# Fitting a nanobody to the helices of a bacterial regulator

How does a binder grip a surface where alanine and glycine, with little side chain to offer, lie beside charged residues? A nanobody faces that problem on the anaerobic benzoate catabolism transcriptional regulator from Terricaulis. All structures and binding changes here are computed, and none is confirmed by measurement.

Target: MAKDQKTDPRAASGADRHIGARIRALRLETGTSQEALAAAIGVSFQQVQKYEKGVNRVAASTLMEIARALGVGVEALYPRESKTGSREIWLDDPQAQDIGAVMGKLNAEGRRLLLQIARSLAADEKLRIKDRK

Starting nanobody: QVQLVESGGGLVQAGGSLRLSCAASGFLENILAMAWYRQAPGKEREWVAAILIFNGRTRYADSVKGRFTISRDNAKNTVYLQMNSLKPEDTAVYYCNVVQRRPNGIVYPYWGQGTQVTVSA

Predicted structure:
């Protein structure tokens, strides 16, 4: 079984652009300048511009700081929802939540092995969701 | 409203040290961060260091890392900038900055009047 490194986290660049757009939208709703947001999270003005354009990935801890500065929950910075298979839709799935709880009990090696197993299952065509056309 | 009073600036020789202080007063609810900026003659104001109130995290501009330390006295609503190994290029007016999320949701920066730091060769 070959590990598919080509589908690995590099695909997160689209998520980075979406998160940046959400940051900008929420910032503008409050009338907050990019400079004020930069000051609130302790980065340069140019860094906020890069975050909003999705050029730089925003660390999870920085997303929490941004959410706090803007007075929103961190979930508001992620894609709002998709009923057609985005990550957000399965995060509401009770079975997905159960897997998350299991991962919470694992050390780093255990989490890596669990992910490896999950990817192997997802590679089996017989176990995949049948896509209707 | 938030009022900021800086102190501790002055003239110092290269290699020396200074400690800046900034006391905040007034309506201090929902303060998000306290920071120092500086502006050298003919240049734009630049961020130097910040401390986030929520988690105590400190961040520094690359030009001052390892030389400057930002710290805070929670009891006195005071932020400090310890500046060591000063260089002539550190010469600037240093401004205290406090960032507040107001009740209406706006994130608003307050600025002090600035304190001059001059580093002679």
């Amino acid at each position: 079984m070959a590990k598919d490194q080509k589908t690995d986290p590099r695909a997160a660049s689209g998520a980075d652009r979406h998160i940046g757009a959400r940051i900008r939208a929420l910032r503008l709703e409050t009338g907050t300048s990019q400079e004020a947001l930069a000051a609130a999270i302790g980065v340069s003005f140019q860094q906020v511009q890069k975050y909003e354009k999705g050029v730089n990935r925003v660390a999870a801890s920085t997303l929490m700081e941004i959410a706090r500065a803007l007075g929103v929950g961190v979930e508001a910075l992620y894609p709002r929802e998709s009923k057609t298979g985005s990550r957000e839709i399965w995060l509401d799935d009770p079975q997905a939540q159960d897997i998350g709880a299991v991962m919470g009990k694992l050390n780093a090696e255990g989490r890596r092995l669990l992910l490896q197993i999950a990817r192997s299952l997802a590679a089996d065509e017989k176990l995949r969701i049948k896509d209707r056309k | 409203q938030v009022q900021l009073v800086e102190s501790g600036g002055g003239l110092v020789q290269a290699g020396g040290s200074l400690r800046l202080s900034c006391a905040a007063s007034g309506f201090l609810e929902n303060i998000l961060a306290m920071a120092w900026y500086r502006q050298a003659p003919g240049k734009e104001r630049e961020w130097v260091a910040a401390i986030l109130i929520f988690n105590g995290r400190t961040r520094y501009a690359d030009s001052v890392k390892g030389r400057f330390t930002i710290s805070r006295d929670n009891a006195k609503n005071t932020v400090y900038l310890q500046m060591n190994s000063l260089k002539p290029e550190d010469t600037a007016v240093y401004y205290c900055n406090v960032v507040q999320r107001r009740p209406n949701g706006i994130v608003y920066p307050y600025w002090g009047q600035g304190t001059q730091v001059t580093v002679s060769a």

Numbering runs sequentially along each chain, not by an antibody scheme, and residues are the nanobody's unless marked as the target's. Of its binding loops, CDR1 meets target Ala40 and Ala69, CDR2 forms salt bridges from Arg57 and Arg59 to target Glu65, and CDR3 reaches from target Thr32 to Arg68. Each variant builds on the working design, the best so far.

## The alanine patch and its rim

Relative to the start, A33Y is predicted to strongly disfavor complex formation. Ala33 in CDR1 rests against target Ala40, where a tyrosine ring probably lacks room, though the variant yields no reliable model to check.

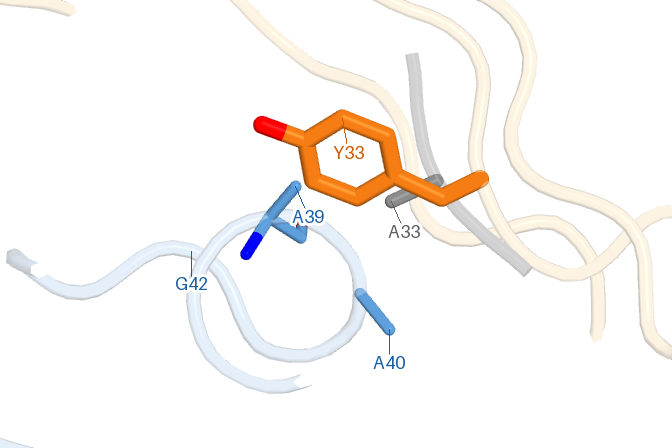
A33Y near target Ala39, Ala40 and Gly42, with the old side chain gray, the new one orange and target residues blue. Each close-up shows one of several predicted models, with close polar atoms joined by dashes; only those that persist from model to model count as bonds in the text.

Following L32V/V99I/I106Y, the nanobody is expected to bind far more weakly. Originally, Leu32 and Val99 together cover target Ala39, Ala40 and Ala69, while Ile106 grazes the rim. The variant cannot be placed confidently, and no single mutation can be blamed.

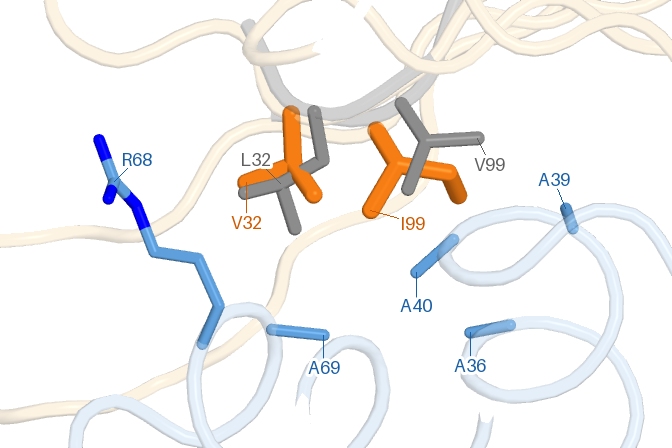
L32V/V99I near target Ala39, Ala40 and Ala69.

Predicted affinity increases with V107L, which enters the working design. This CDR3 residue keeps its backbone hydrogen bond to target Thr32 and its packing on target Thr32 and Ala36, and now reaches target Leu37 and Ala69. The added nonpolar contact plausibly outweighs Arg101's lost bond to the target Arg68 backbone.

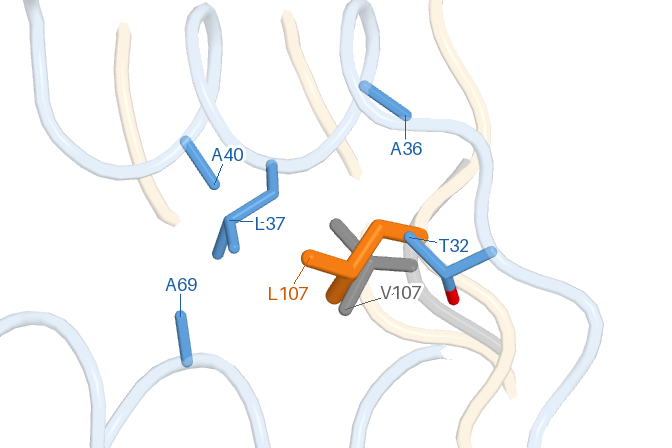
V107L among target Thr32, Ala36, Leu37 and Ala69.

Relative to the working design, Y108E seems to leave modelled complex formation unaffected, and is not kept. Neither side chain steadily touches the target. Leu107 loses its backbone hydrogen bond at no apparent cost.

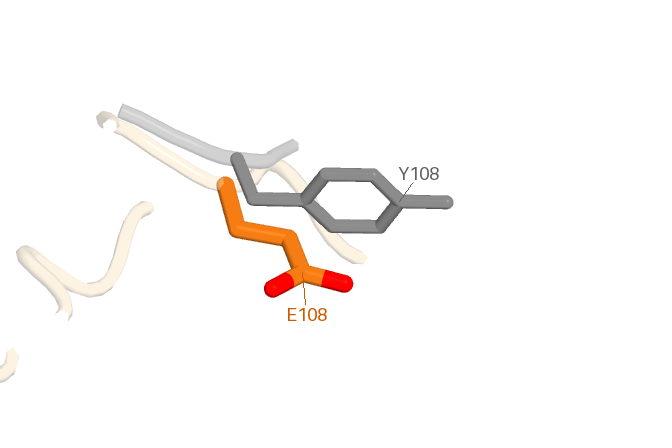
Y108E, with no target residue close enough to draw.

Following V99M/R101Q/I106H, predicted binding is about as strong as before, so the working design stays. Met99 adds target Ala36, Gln101 bonds to the target backbone at Arg68 as well as Ala69, and His106 remains peripheral. Leu107's lost contacts with target Thr32 and Leu37 may offset these gains.

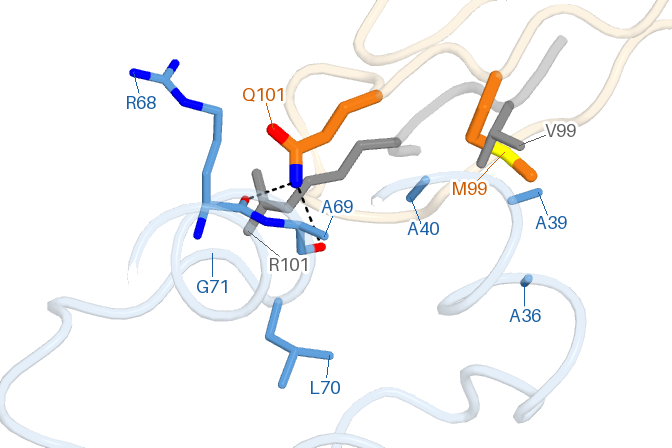
V99M/R101Q near target Ala36, Ala39, Arg68 and Ala69.

Computed affinity is maintained with N104Q/G105T, which is set aside. Position 104 loses a faint contact, while Thr105 settles against target Thr30 and Leu70. Leu107 gives up its hydrogen bond and its contact with target Leu37, suggesting another even trade.

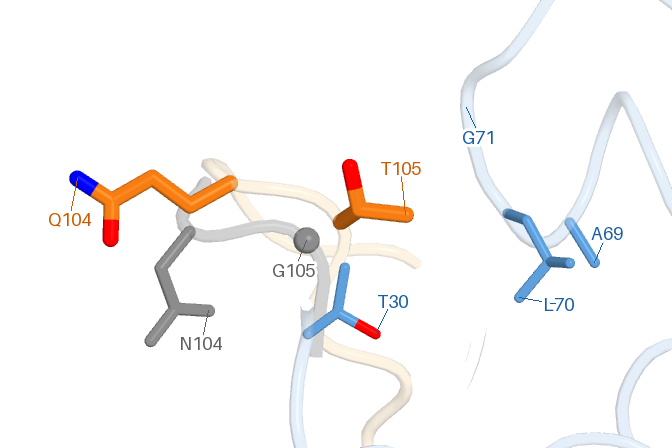
N104Q/G105T near target Thr30 and Leu70.

Against the working design, L32V/R101S is predicted to disfavor complex formation, and is dropped. Position 32 shifts from target Ala69 to Ala40, and Ser101 lacks arginine's bond to the target Ala69 backbone. Both shorter side chains withdraw from the same helix, so either could be responsible.

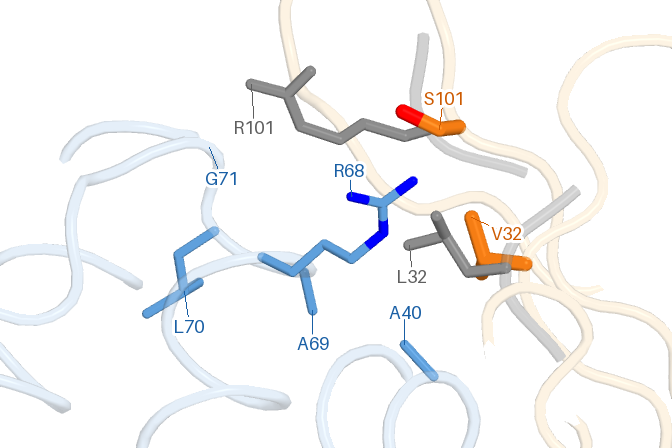
L32V/R101S near target Ala40, Arg68 and Ala69.

Following A33V/F54Y, the nanobody is expected to bind more weakly, and neither mutation is kept. Val33 still meets target Ala40, and Tyr54 in CDR2 still lies on target Glu65 and Arg68. Leu107's hydrogen bond disappears, but it also does in neutral variants, so the contacts leave this decline unexplained.

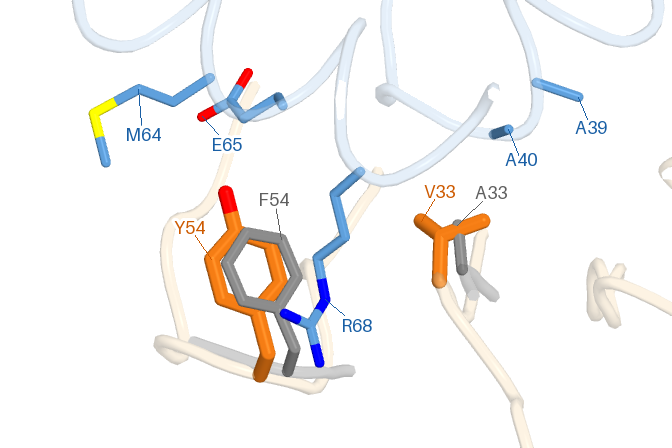
A33V/F54Y near target Ala40, Glu65 and Arg68.

Predicted affinity holds steady with G105A, and glycine stays. The added methyl group rests on target Thr30, which glycine only brushes. Arg101 gains a hydrogen bond to the target Arg68 backbone as Leu107 loses its own, perhaps cancelling out.

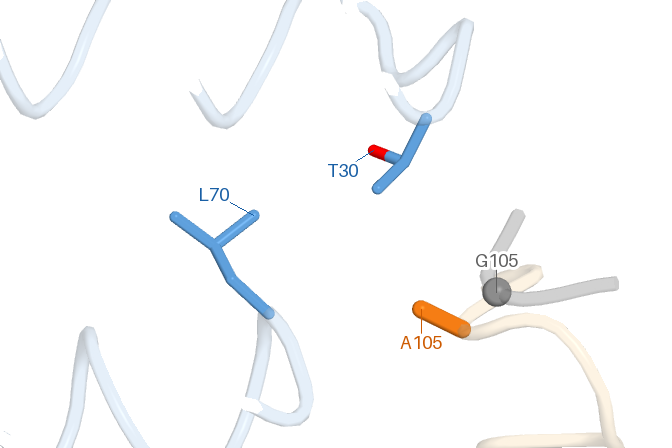
G105A beside target Thr30 and Leu70.

## Around target Ala40 and Ile41

Compared with the working design, L52F is predicted to strongly disfavor the complex, and is discarded. Leu52 in CDR2 sits against target Ile41 and Glu65. No dependable arrangement emerges with phenylalanine, whose rigid ring may not fit there.

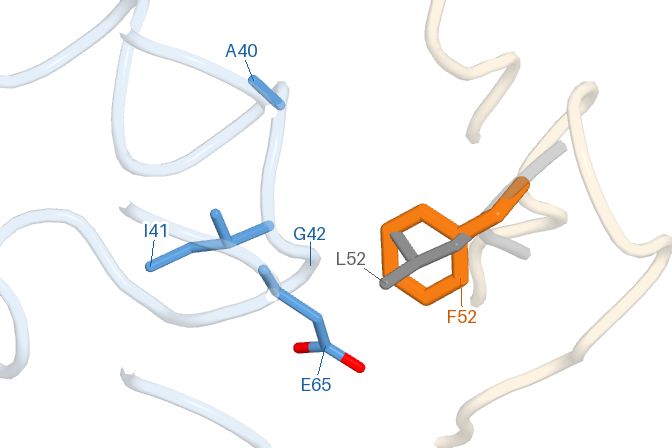
L52F near target Ile41 and Glu65.

After V99A, modelled binding is about as strong as before, and the mutation is not adopted. Alanine preserves valine's contacts with target Ala39 and Ala40, while Leu107 extends onto target Ala40. Valine's extra bulk appears dispensable.

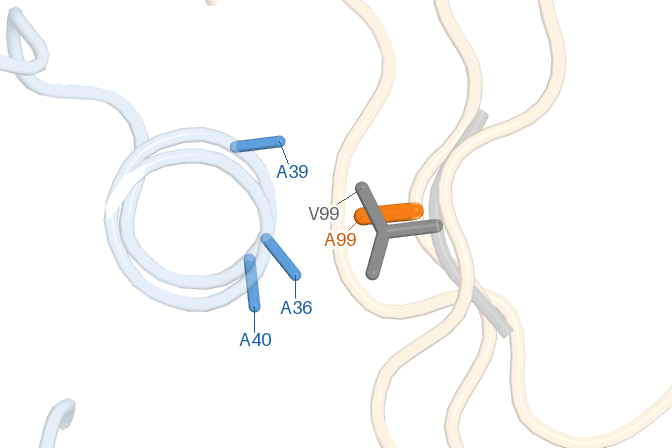
V99A facing target Ala36, Ala39 and Ala40.

Computed affinity falls sharply with L32V/A50H/L52R, which is rejected. Val32 leaves target Ala69, and Arg52 leaves target Ile41. His50 spreads from target Gly42 onto Ala40 and Ile41, but framework Trp47 loses target Val43 and Ser44, and Arg57 its bond to target Ser61. The larger side chains may push their neighbors away.

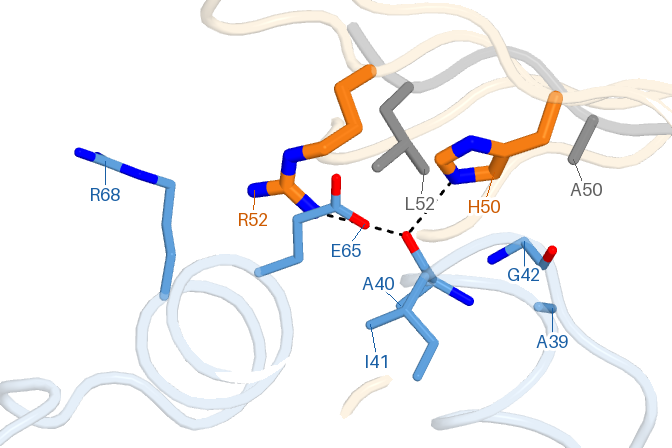
A50H/L52R near target Ala40, Ile41, Gly42 and Glu65.

## CDR3 along target Gly31 to Ala39

Relative to the working design, I31V/I106R/P109Q is predicted to favor complex formation, and all are carried forward. Where isoleucine only skims the rim, Arg106 lies against target Gly31 and hydrogen-bonds to its backbone. Gln109, unlike proline, reaches target Ala36 and Ala39, while position 31 still makes no steady contact. Broader CDR3 coverage may explain the gain, although no mutation is isolated.

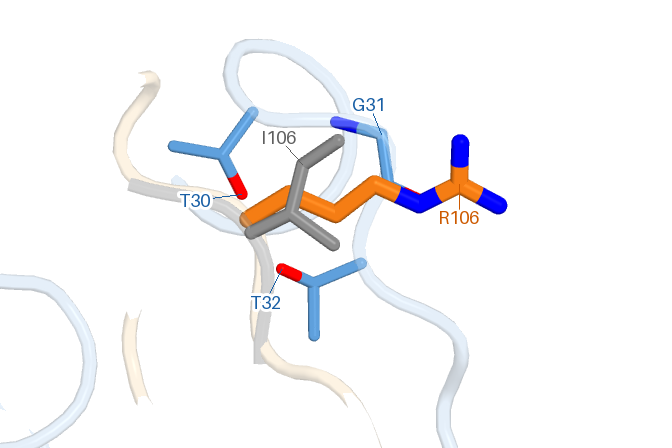
I106R beside target Thr30, Gly31 and Thr32.

Following V99A/Y108E, the nanobody is expected to bind more strongly, and this becomes the working design. Ala99 retains target Ala39 and Ala40, Glu108 now grazes target Ala36, Leu107 adds target Ala40, and Arg106 loses its hydrogen bond. Each mutation is neutral alone in the earlier background, so the benefit may depend on their pairing or their new neighbors.

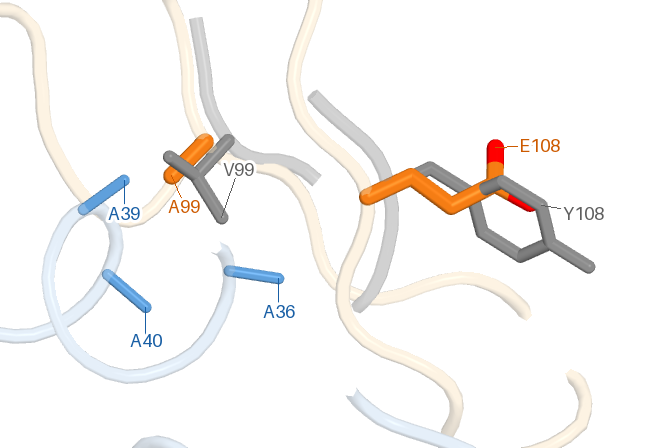
V99A/Y108E near target Ala36, Ala39 and Ala40.

## The flanks at target Glu65 and Thr30

Predicted affinity is maintained with L32M/A50S/R59N, which is not retained. Met32 and Ser50 keep their predecessors' contacts. Asn59 trades arginine's network, including the salt bridge to target Glu65, for a bond to the target Gly42 backbone. Arg57's remaining salt bridge may make this tolerable.

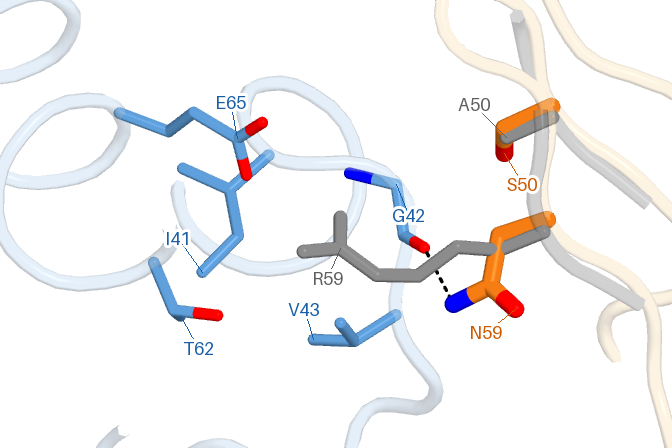
A50S/R59N near target Gly42, Thr62 and Glu65.

Against the working design, G105S/L107H seems to disfavor the modelled complex, and is dropped. Ser105 rests on target Thr30. His107 hydrogen-bonds to target Thr32 and Ala69 but forfeits leucine's packing on target Ala36, Leu37, Ala40 and Ala69. A polar ring probably suits that nonpolar surface poorly, though serine may contribute.

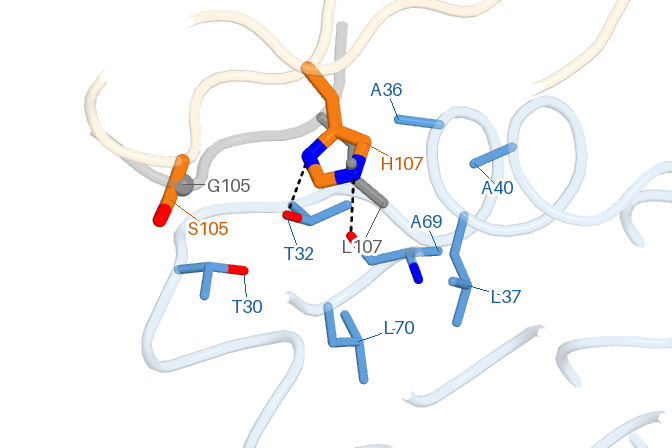
G105S/L107H near target Thr30, Thr32, Leu37 and Ala69.

Following G105E/R106N, predicted binding is weaker, and the working design stands. Glu105 finds no steady partner, while position 106 exchanges packing on target Gly31 for a bond to the target Thr30 backbone. Arg101 and Leu107 lose hydrogen bonds, and Leu107 leaves target Leu37, suggesting that the loop shifts.

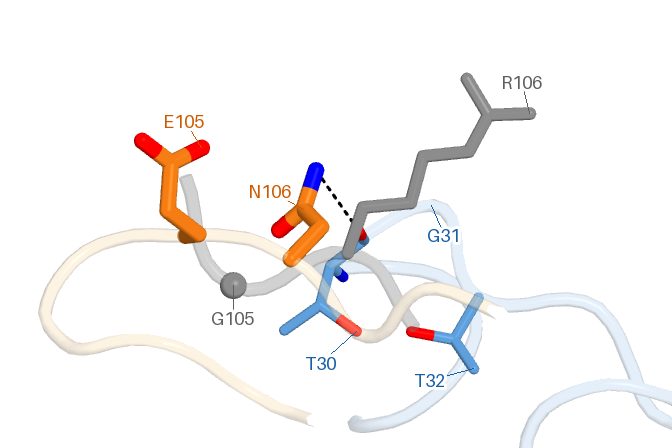
G105E/R106N beside target Thr30, Gly31 and Thr32.

Computed affinity decreases with L52H, so leucine stays. Histidine still touches target Ile41 and Glu65. Asn55 gains a bond to that glutamate, but Phe54 slips off it, and Arg101 and Leu107 lose hydrogen bonds. As with phenylalanine, a flat ring may fit less well than a branched aliphatic chain.

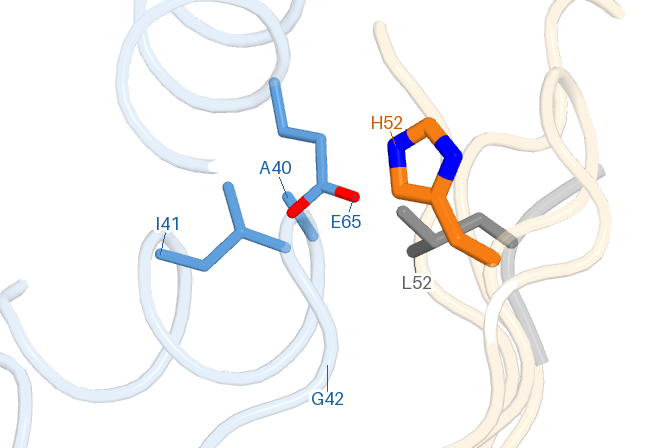
L52H near target Ile41 and Glu65.

## The whole interface

The best design carries I31V/V99A/I106R/V107L/Y108E/P109Q. Its interface is modelled with confidence, and its predicted binding is far better than the start's.

Final nanobody: QVQLVESGGGLVQAGGSLRLSCAASGFLENVLAMAWYRQAPGKEREWVAAILIFNGRTRYADSVKGRFTISRDNAKNTVYLQMNSLKPEDTAVYYCNVAQRRPNGRLEQYWGQGTQVTVSA

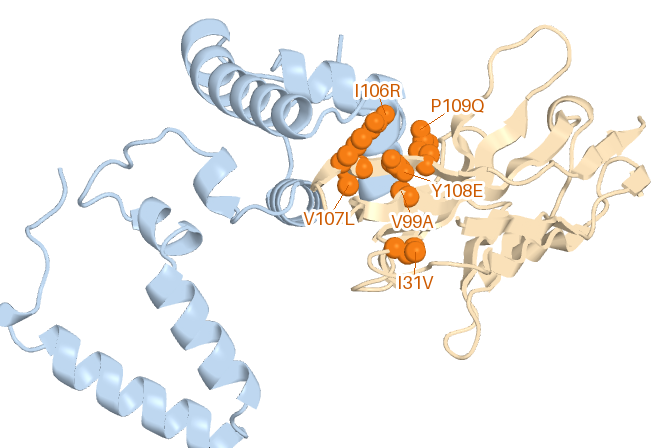
The final complex, with the target pale blue, the binder pale orange and side chains that differ from the start as orange spheres.

The predictions favor closely fitted nonpolar side chains at the center: Leu107 over target Ala36, Leu37, Ala40 and Ala69, Leu52 against target Ile41, and Leu32 across target Ala40 and Ala69. Alanine suits position 33 and suffices at 50 and 99, while Trp47 and Phe54 supply aromatic packing.

Around that center, they favor long polar side chains: Arg57 at target Glu65, Arg101 at the target Arg68 backbone, and Arg106 and Gln109 along the rim, with Glu108 accompanying Ala99. Arg59 appears replaceable, and extra contact from position 105 brings no predicted gain.

They argue against rings at positions 33 and 52. Less certainly, because these mutations come only in combinations, they also discourage valine at 32, serine at 101 and histidine at 50 or 107.